# Shaping a minibinder against a GCN5 N-acetyltransferase

The surface covered by this 64-residue minibinder spanned several strands, their flanking loops and a neighbouring helix of the N-acetyltransferase GCN5 from Pseudomonadaceae. Every structure and binding effect described here was computed rather than measured.

Target sequence: MDEHRIETERLTLRPPQPQDADEVQRLAGDFRIADVTSSIPHPYPPELAQRWIERCVQEWASGAAANFIITESGSGQLVGSIALKEIGRGEAEVGYWIGVPYWSRGYASEACNALVDFAFRQLRLRRLHASHLARNPQSGRVLFKAGFRHLGLGHSACGAQGKVEPVELYERVSGE

Starting binder: MDFEDEDDLERFFRRNRDDRRRIRRAFRELLRTRRGIRILERFMRRMIRRGDYEFFFYFYFFRV

This is the structural model for those sequences.
């Protein structure tokens, strides 16, 4: 298989494809997604999903990021996205979102656990970083279940309205 | 900080579009002070108003 696929109990993680753009725009376009992430704008601009997919292809090719679409394995339904970003020096950042209709099914945790295994076993990374907006504690529970430990507070941009907000910072070290 | 205002930051961003690390480092430095945060927020809102969303790809939301 020349394609980077990760299979879990219920999910398939695979690189984004051009045909994913419409569903990405529909799901990421819900304000509740932008409201709980740092890098998804709202309203979700026309053509942004297509440009994001093009950037993902470039980042895969250069090794700068490993971007995945998350699908339900049986139906092929796109449910979200998860990524290792800023890959370098044995480290990367984890970011994800799950479409609102698919919340509360444990999909974020399932995808995150699989991504951590991929990062440590296949990419041989040593350390992963993650954060979430301080006002979104649900994301902290996902990170905790994936073995991340809390490091403290920081600040980051929230893309929804061009604001800077507090974030909780986390790390996961290989072999722990 | 190396930036006086959002005009200065916008010029820096446009000049350095091919240097992702330099842009990300600048954004991280701005986040360290209240003044830097205000400059960054004004820059982000200006870019959004103009329909320029490329800056979203440069944010570090998950670094320690």
């Amino acid at each position: 298989m020349d394609e980077h696929r990760i299979e879990t109990e219920r999910l398939t993680l695979r690189p984004p494809q051009p045909q994913d753009a419409d569903e990405v725009q529909r799901l990421a376009g819900d304000f509740r997604i932008a409201d709980v992430t740092s890098s998804i704008p709202h309203p979700y601009p026309p053509e942004l999903a297509q440009r994001w997919i093009e950037r993902c292809v470039q980042e895969w090719a250069s090794g700068a990021a490993a971007n995945f679409i998350i699908t339900e394995s049986g139906s092929g339904q796109l449910v979200g996205s998860i990524a290792l970003k800023e890959i370098g020096r044995g480290e990367a950042e984890v970011g994800y979102w799950i479409g609102v209709p698919y919340w509360s099914r444990g999909y974020a945790s399932e995808a995150c656990n699989a991504l951590v295994d991929f990062a440590f076993r296949q990419l041989r990374l040593r350390r992963l970083h993650a954060s979430h907006l301080a006002r979104n504690p649900q994301s902290g529970r996902v990170l905790f279940k994936a073995g991340f430990r809390h490091l403290g507070l920081g600040h980051s941009a929230c893309g929804a309205q061009g604001k800077v907000e507090p974030v909780e910072l986390y790390e996961r070290v290989s072999g722990e | 900080m190396d930036f006086e205002d959002e005009d200065d930051l916008e010029r820096f961003f446009r000049r350095n579009r091919d240097d992702r690390r330099r842009i990300r480092r600048a954004f991280r430095e701005l986040l360290r002070t209240r003044r830097g945060i205000r400059i960054l927020e004004r820059f982000m809102r200006r870019m959004i108003r103009r329909g320029d969303y490329e800056f979203f790809f440069y944010f570090y939301f998950f670094r320690v």

Each variant was compared with its parent, the best design so far. Edits always refer to the binder.

## The binder's tail and helices

The first variant, F59L with R63A, came out ahead in the prediction. Binder Leu59 kept the contact with target Ala157 and added Ser38. Binder Arg63 had lacked a steady partner, whereas Ala63 sat against target Tyr96 and Leu143, its backbone hydrogen-bonding to Ser131 and Ser139. A small side chain may have let the backbone approach, though neither edit was tested alone. Both were carried forward.

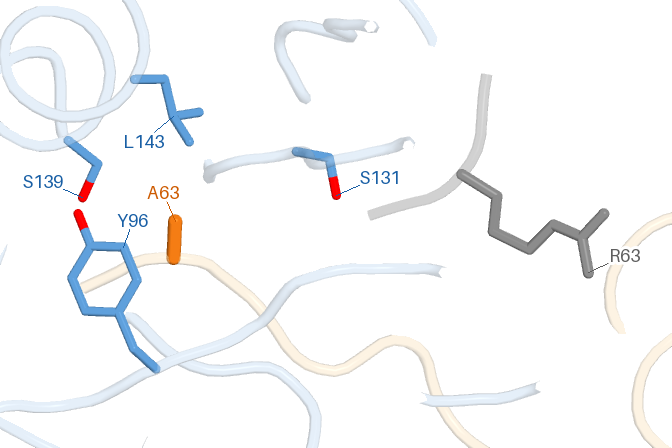
R63A near Tyr96, Ser131, Ser139 and Leu143, with the old side chain gray, the new one orange and these target residues blue. The close-ups each come from a single predicted structure, whose polar contacts are dashed; the description keeps to bonds found in a majority of the models.

L31I, I37L, L40F and F56M together ranked lower. Binder Leu37 still met target Val164 and binder Phe40 reached target Ala157, but binder Ile31 lost target Ser156. Binder Phe56 had bridged two target loops, around Pro41 and Gly159, while Met56 only grazed Gly159. The binder shifted, and the parent stayed.

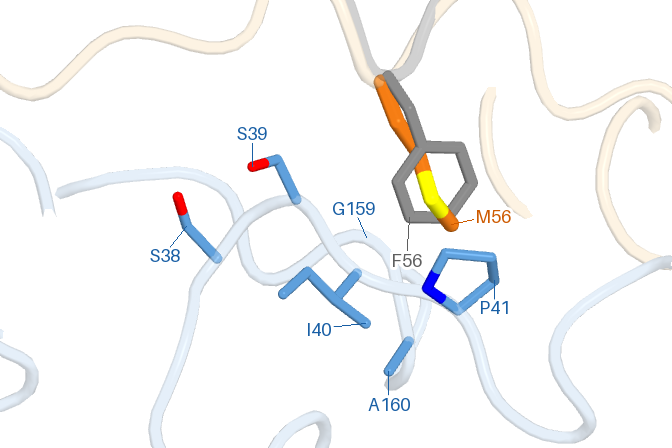
F56M beside target Ser39, Pro41 and Gly159.

For E41V, F56I, L59F and A63L, the predicted effect was strongly negative, with no reliable placement of the binder. Valine could not reproduce the hydrogen bond from binder Glu41 to the backbone of target Val164, and leucine may have crowded the site of binder Ala63.

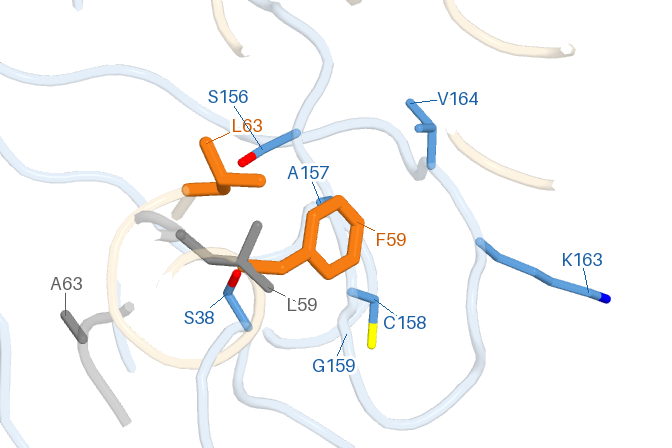
A63L and L59F overlaid on the parent's pose, near target Ser38, Ser156 and Ala157.

## The target's central strands

The pair R45V and F61M came out far behind, and its binding geometry was uncertain. In the parent, binder Arg45 hydrogen-bonded to the backbone of target Gly162, and binder Phe61 lay against target Lys85, Gly95, Tyr96 and Trp97. A flat ring plausibly covered these strands better than flexible methionine.

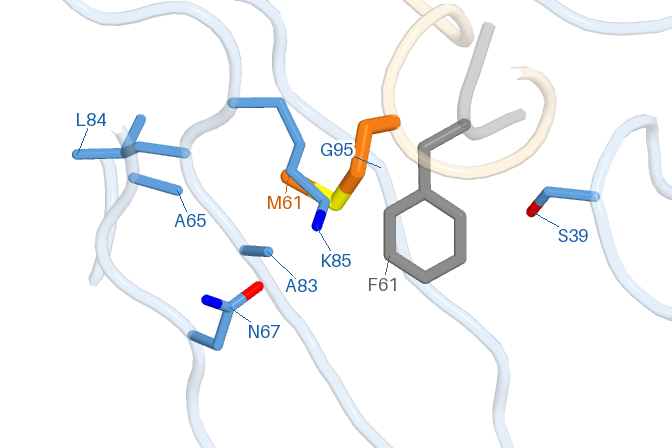
F61M overlaid on the parent's pose, near target Ala83, Lys85 and Gly95.

With I48P, Y53F, F55I and F61L, the design ranked far lower and could not be placed with confidence. Binder Ile48 and Phe55 had only brushed the target, but proline can break a helix wherever it points. That, or the loss of the binder's Phe61 ring, could explain the result.

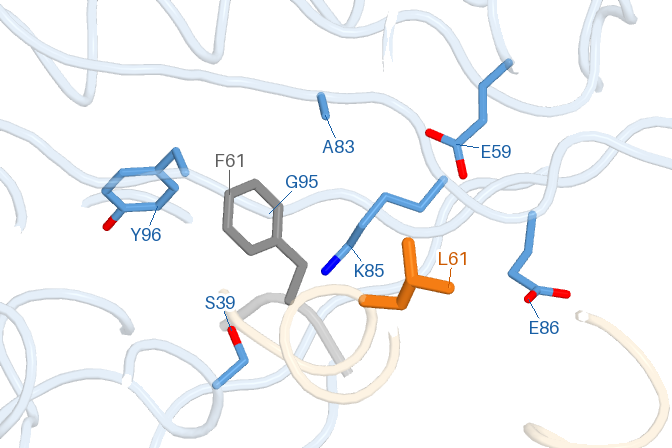
F61L among target Ala83, Lys85, Gly95 and Tyr96.

The variant carrying R21L, L40W, Y58W and V64Y was expected to be a much weaker binder. No dependable pose emerged. Binder Arg21 had hydrogen-bonded to the backbone of target Ile87, and binder Val64 had nestled against target Val36, Thr37 and Trp97, where tyrosine may have been too large.

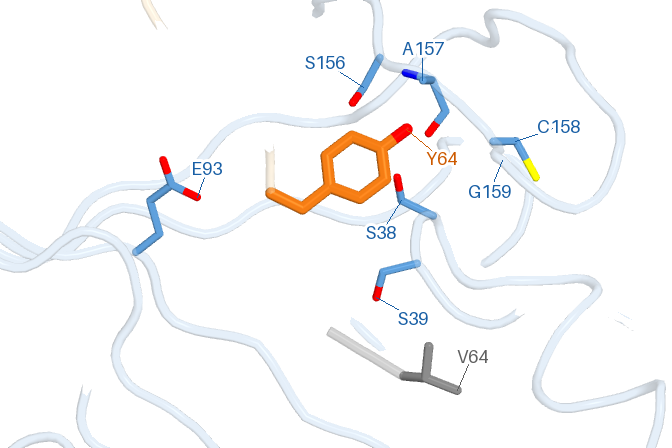
V64Y overlaid on the parent's pose, near target Ser38, Glu93 and Ala157.

## The target's charged helix and flanking loops

R20E, I37V, E54D and V64I left the ranking about level. Reversing the charge at binder position 20 moved its salt bridge from target Glu59 to Arg55, and binder Asp54 paired with target Arg51 instead of Arg55. Binder Val37 kept target Val164, while binder Ile64 added target Ile33. These looked like even trades, and the parent was retained.

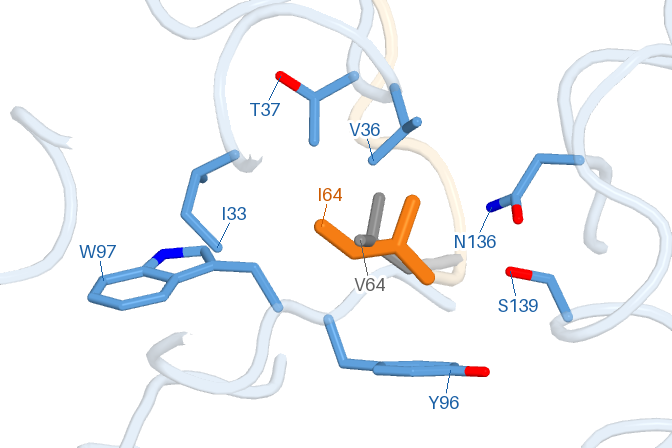
V64I beside target Ile33, Val36, Thr37 and Trp97.

Combining F56Q with F61Y had a strongly negative predicted effect. The binder moved, and its Tyr61 left the strands for target Trp52, Arg55 and Glu59, while its Gln56 met target Pro41 and Pro45. The salt bridge from binder Glu54 to target Arg55 disappeared. The strand site may have had no room for tyrosine's hydroxyl.

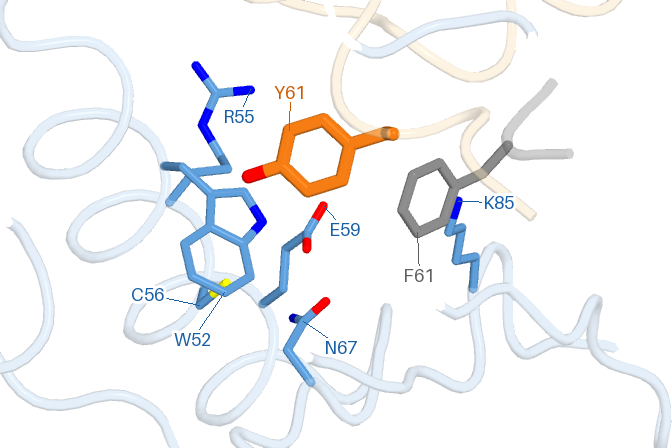
F61Y with target Trp52, Arg55 and Glu59.

L31N plus A63R ranked far lower, with no trustworthy pose. Binder Leu31 had covered target His155, Ser156 and Val164, a packing role for which polar asparagine is probably ill suited. The second edit also returned a long, charged side chain to the binder's Ala63 site.

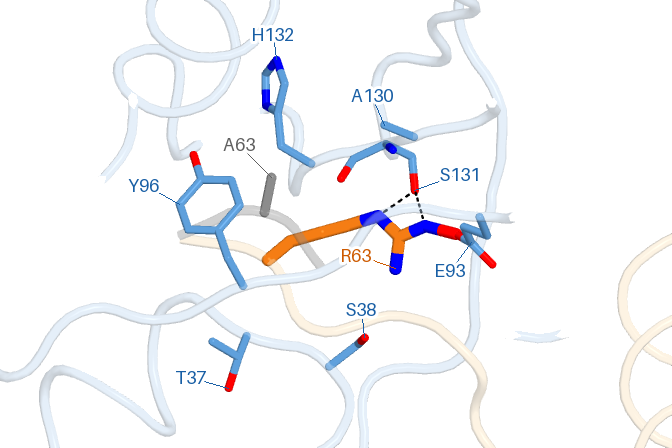
A63R near target Tyr96, Ser131 and His132.

R21N and M44Y put the design far behind in the prediction. Binder Asn21 lost the hydrogen bond to target Ile87. Binder Met44 had lain along target Ala157, Gly162 and Lys163, but Tyr44 kept only Ala157, suggesting that a rigid ring followed this loop less well.

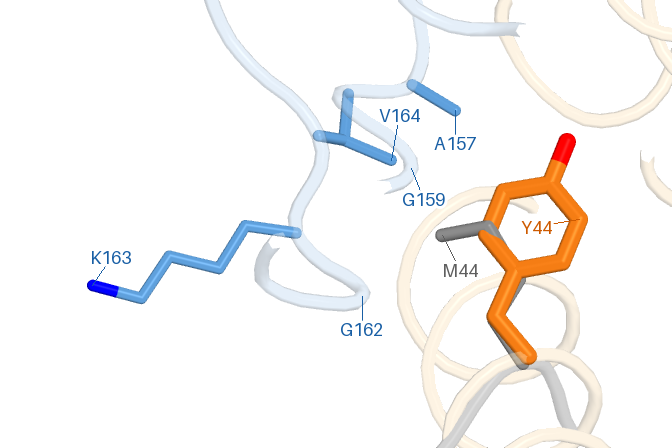
M44Y beside target Ala157, Gly162 and Lys163.

The variant with R20P, F56N, F57Y and Y60D was expected to be a stronger binder. Binder Asp60 kept a backbone hydrogen bond to target Ser38 and gained a bond to Ser156, despite the like charge of nearby Glu93. Binder Tyr57 gave up some packing but hydrogen-bonded to target Glu59, and the backbone of binder Phe61 bonded to target Glu93.

Meanwhile, binder Pro20 lost its predecessor's salt bridge, and binder Asn56 touched only target Ser39 and Gly159. The new hydrogen bonds may have outweighed these losses, although no single edit could be credited. This variant became the parent.

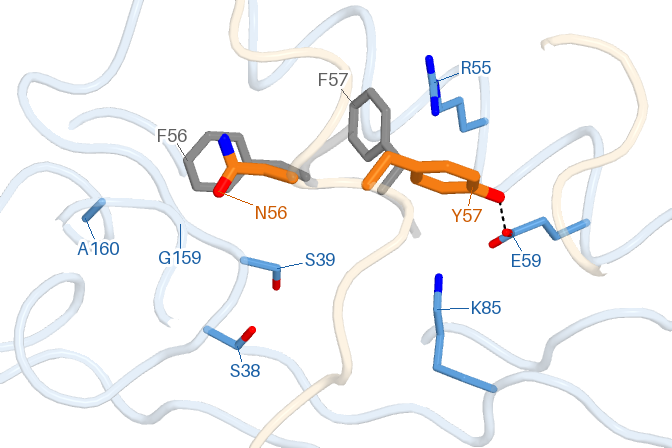
F56N and F57Y with target Ser39, Arg55, Glu59 and Gly159.

I37F, M44I, Y53A and Y57K came out far behind, leaving the binder's position unresolved. Alanine removed the binder ring that had rested on target Pro41 and Pro45. Binder Lys57 also brought a positive charge to a position beside target Arg55, a possible source of repulsion.

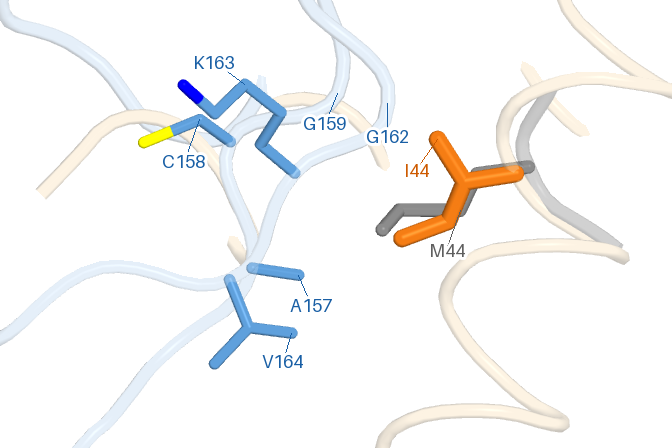
M44I overlaid on the parent's pose, near target Ala157, Gly162 and Lys163.

## The tail's groove and the target loop around Gly162

For D2S, R45Q, Y57F and F62L, the predicted effect was positive. Binder position 2 had no steady contact either way, and binder Gln45 preserved the hydrogen bond to target Gly162, so that bond needed no charge. Binder Phe57 regained target Leu48, Arg51 and Trp52.

Binder Leu62 exchanged target His132 and Ser156 for Ser131 while staying backbone-paired with Tyr96, and the backbone of binder Val64 gained a bond to target Asn136. Better helix packing or a better seated tail may have helped. All four edits were carried forward.

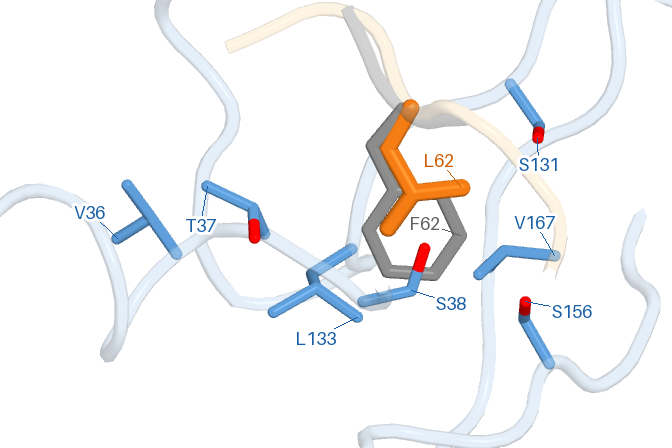
F62L among target Thr37, Ser38, Ser131, Leu133 and Val167.

R24K, M44L, Y53M and N56T ranked far lower. Binder Lys24 formed salt bridges with target Glu86 and Glu93 in place of Glu59 and Glu86. Binder Leu44 lost target Lys163, binder Met53 lost target Pro41, and binder Thr56 slid from target Ser39 toward Pro45. In the shifted pose, binder Asp60 also lost its bond to target Ser38, showing how modest edits can disturb unedited contacts.

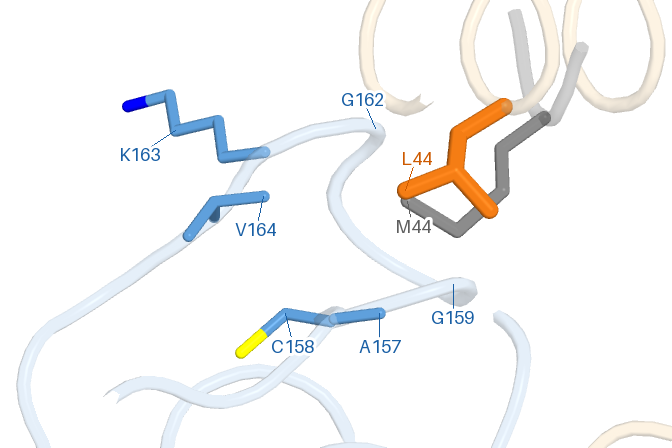
M44L beside target Ala157, Gly162 and Lys163.

A variant combining M44E, I48N, F61Y and V64Y was expected to be a much weaker binder. It had no convincing pose, so contacts could not identify the cause. It put a charge at the binder's Met44 packing site and repeated two tyrosine edits from earlier losing variants.

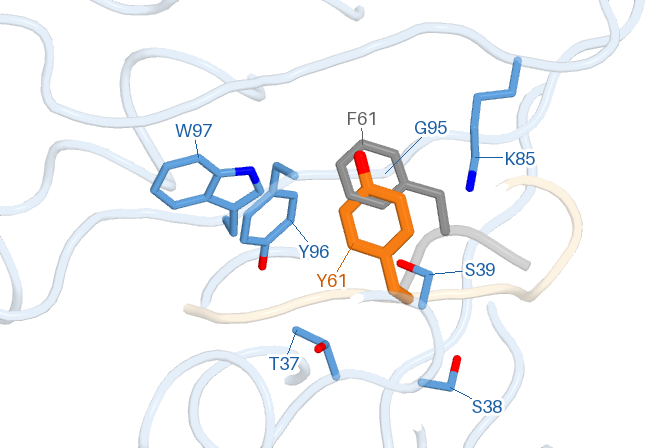
F61Y near target Lys85, Gly95, Tyr96 and Trp97.

With E41W, M44W, L62S and A63Y, the design came out far behind in the prediction. Binder Trp41 lost the hydrogen bond to target Val164, and binder Trp44 moved toward target Pro41. Binder Tyr63 stayed paired with target Ser131, but binder Ser62 lost its pairing with target Tyr96. The added bulk probably displaced the binder, whose Leu31 also lost its contacts. The parent stayed.

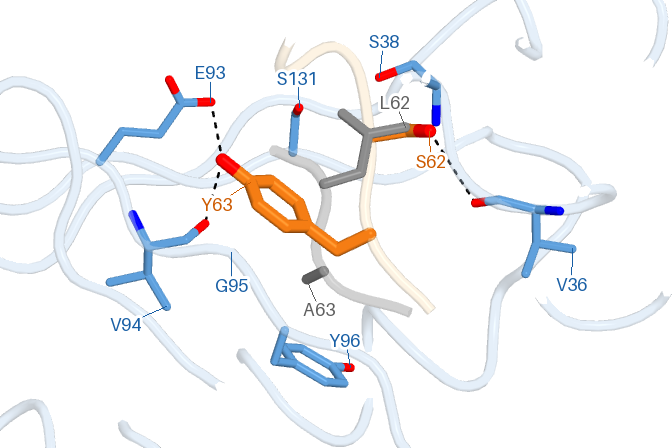
A63Y and L62S with target Ser38, Val94, Tyr96 and Ser131.

## The whole interface

The best design came from the D2S, R45Q, Y57F and F62L variant. It ranked far higher than the start and had a confidently predicted interface. Its net edits were D2S, R20P, R45Q, F56N, F59L, Y60D, F62L and R63A.

Final binder: MSFEDEDDLERFFRRNRDDPRRIRRAFRELLRTRRGIRILERFMQRMIRRGDYEFNFYLDFLAV

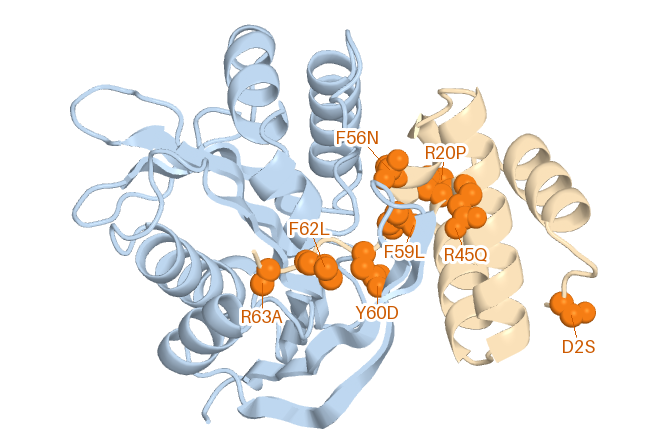
The final complex, with the target pale blue, the binder pale orange and side chains that differ from the start as orange spheres.

The predictions favored a binder tail whose backbone paired with target Tyr96 and Ser131. That tail carried Leu59, a hydrogen-bonding Asp60, an unsubstituted ring at Phe61, a hydrophobic Leu62, a small Ala63, and valine or isoleucine at position 64.

Along the target loop around Gly162 and its adjoining strands, they favored binder Leu31 and Met44 for packing, with Glu41 and Gln45 for hydrogen bonds. Binder Tyr53 and Phe57 supplied rings for the target's prolines and helix, while binder Arg24 and Glu54 met opposite charges.

Because edits always came in groups, the warnings remain inferences. The predictions favored avoiding replacements of binder Phe61 or Met44, bulky residues at positions 63 and 64, and proline within the helix at position 48.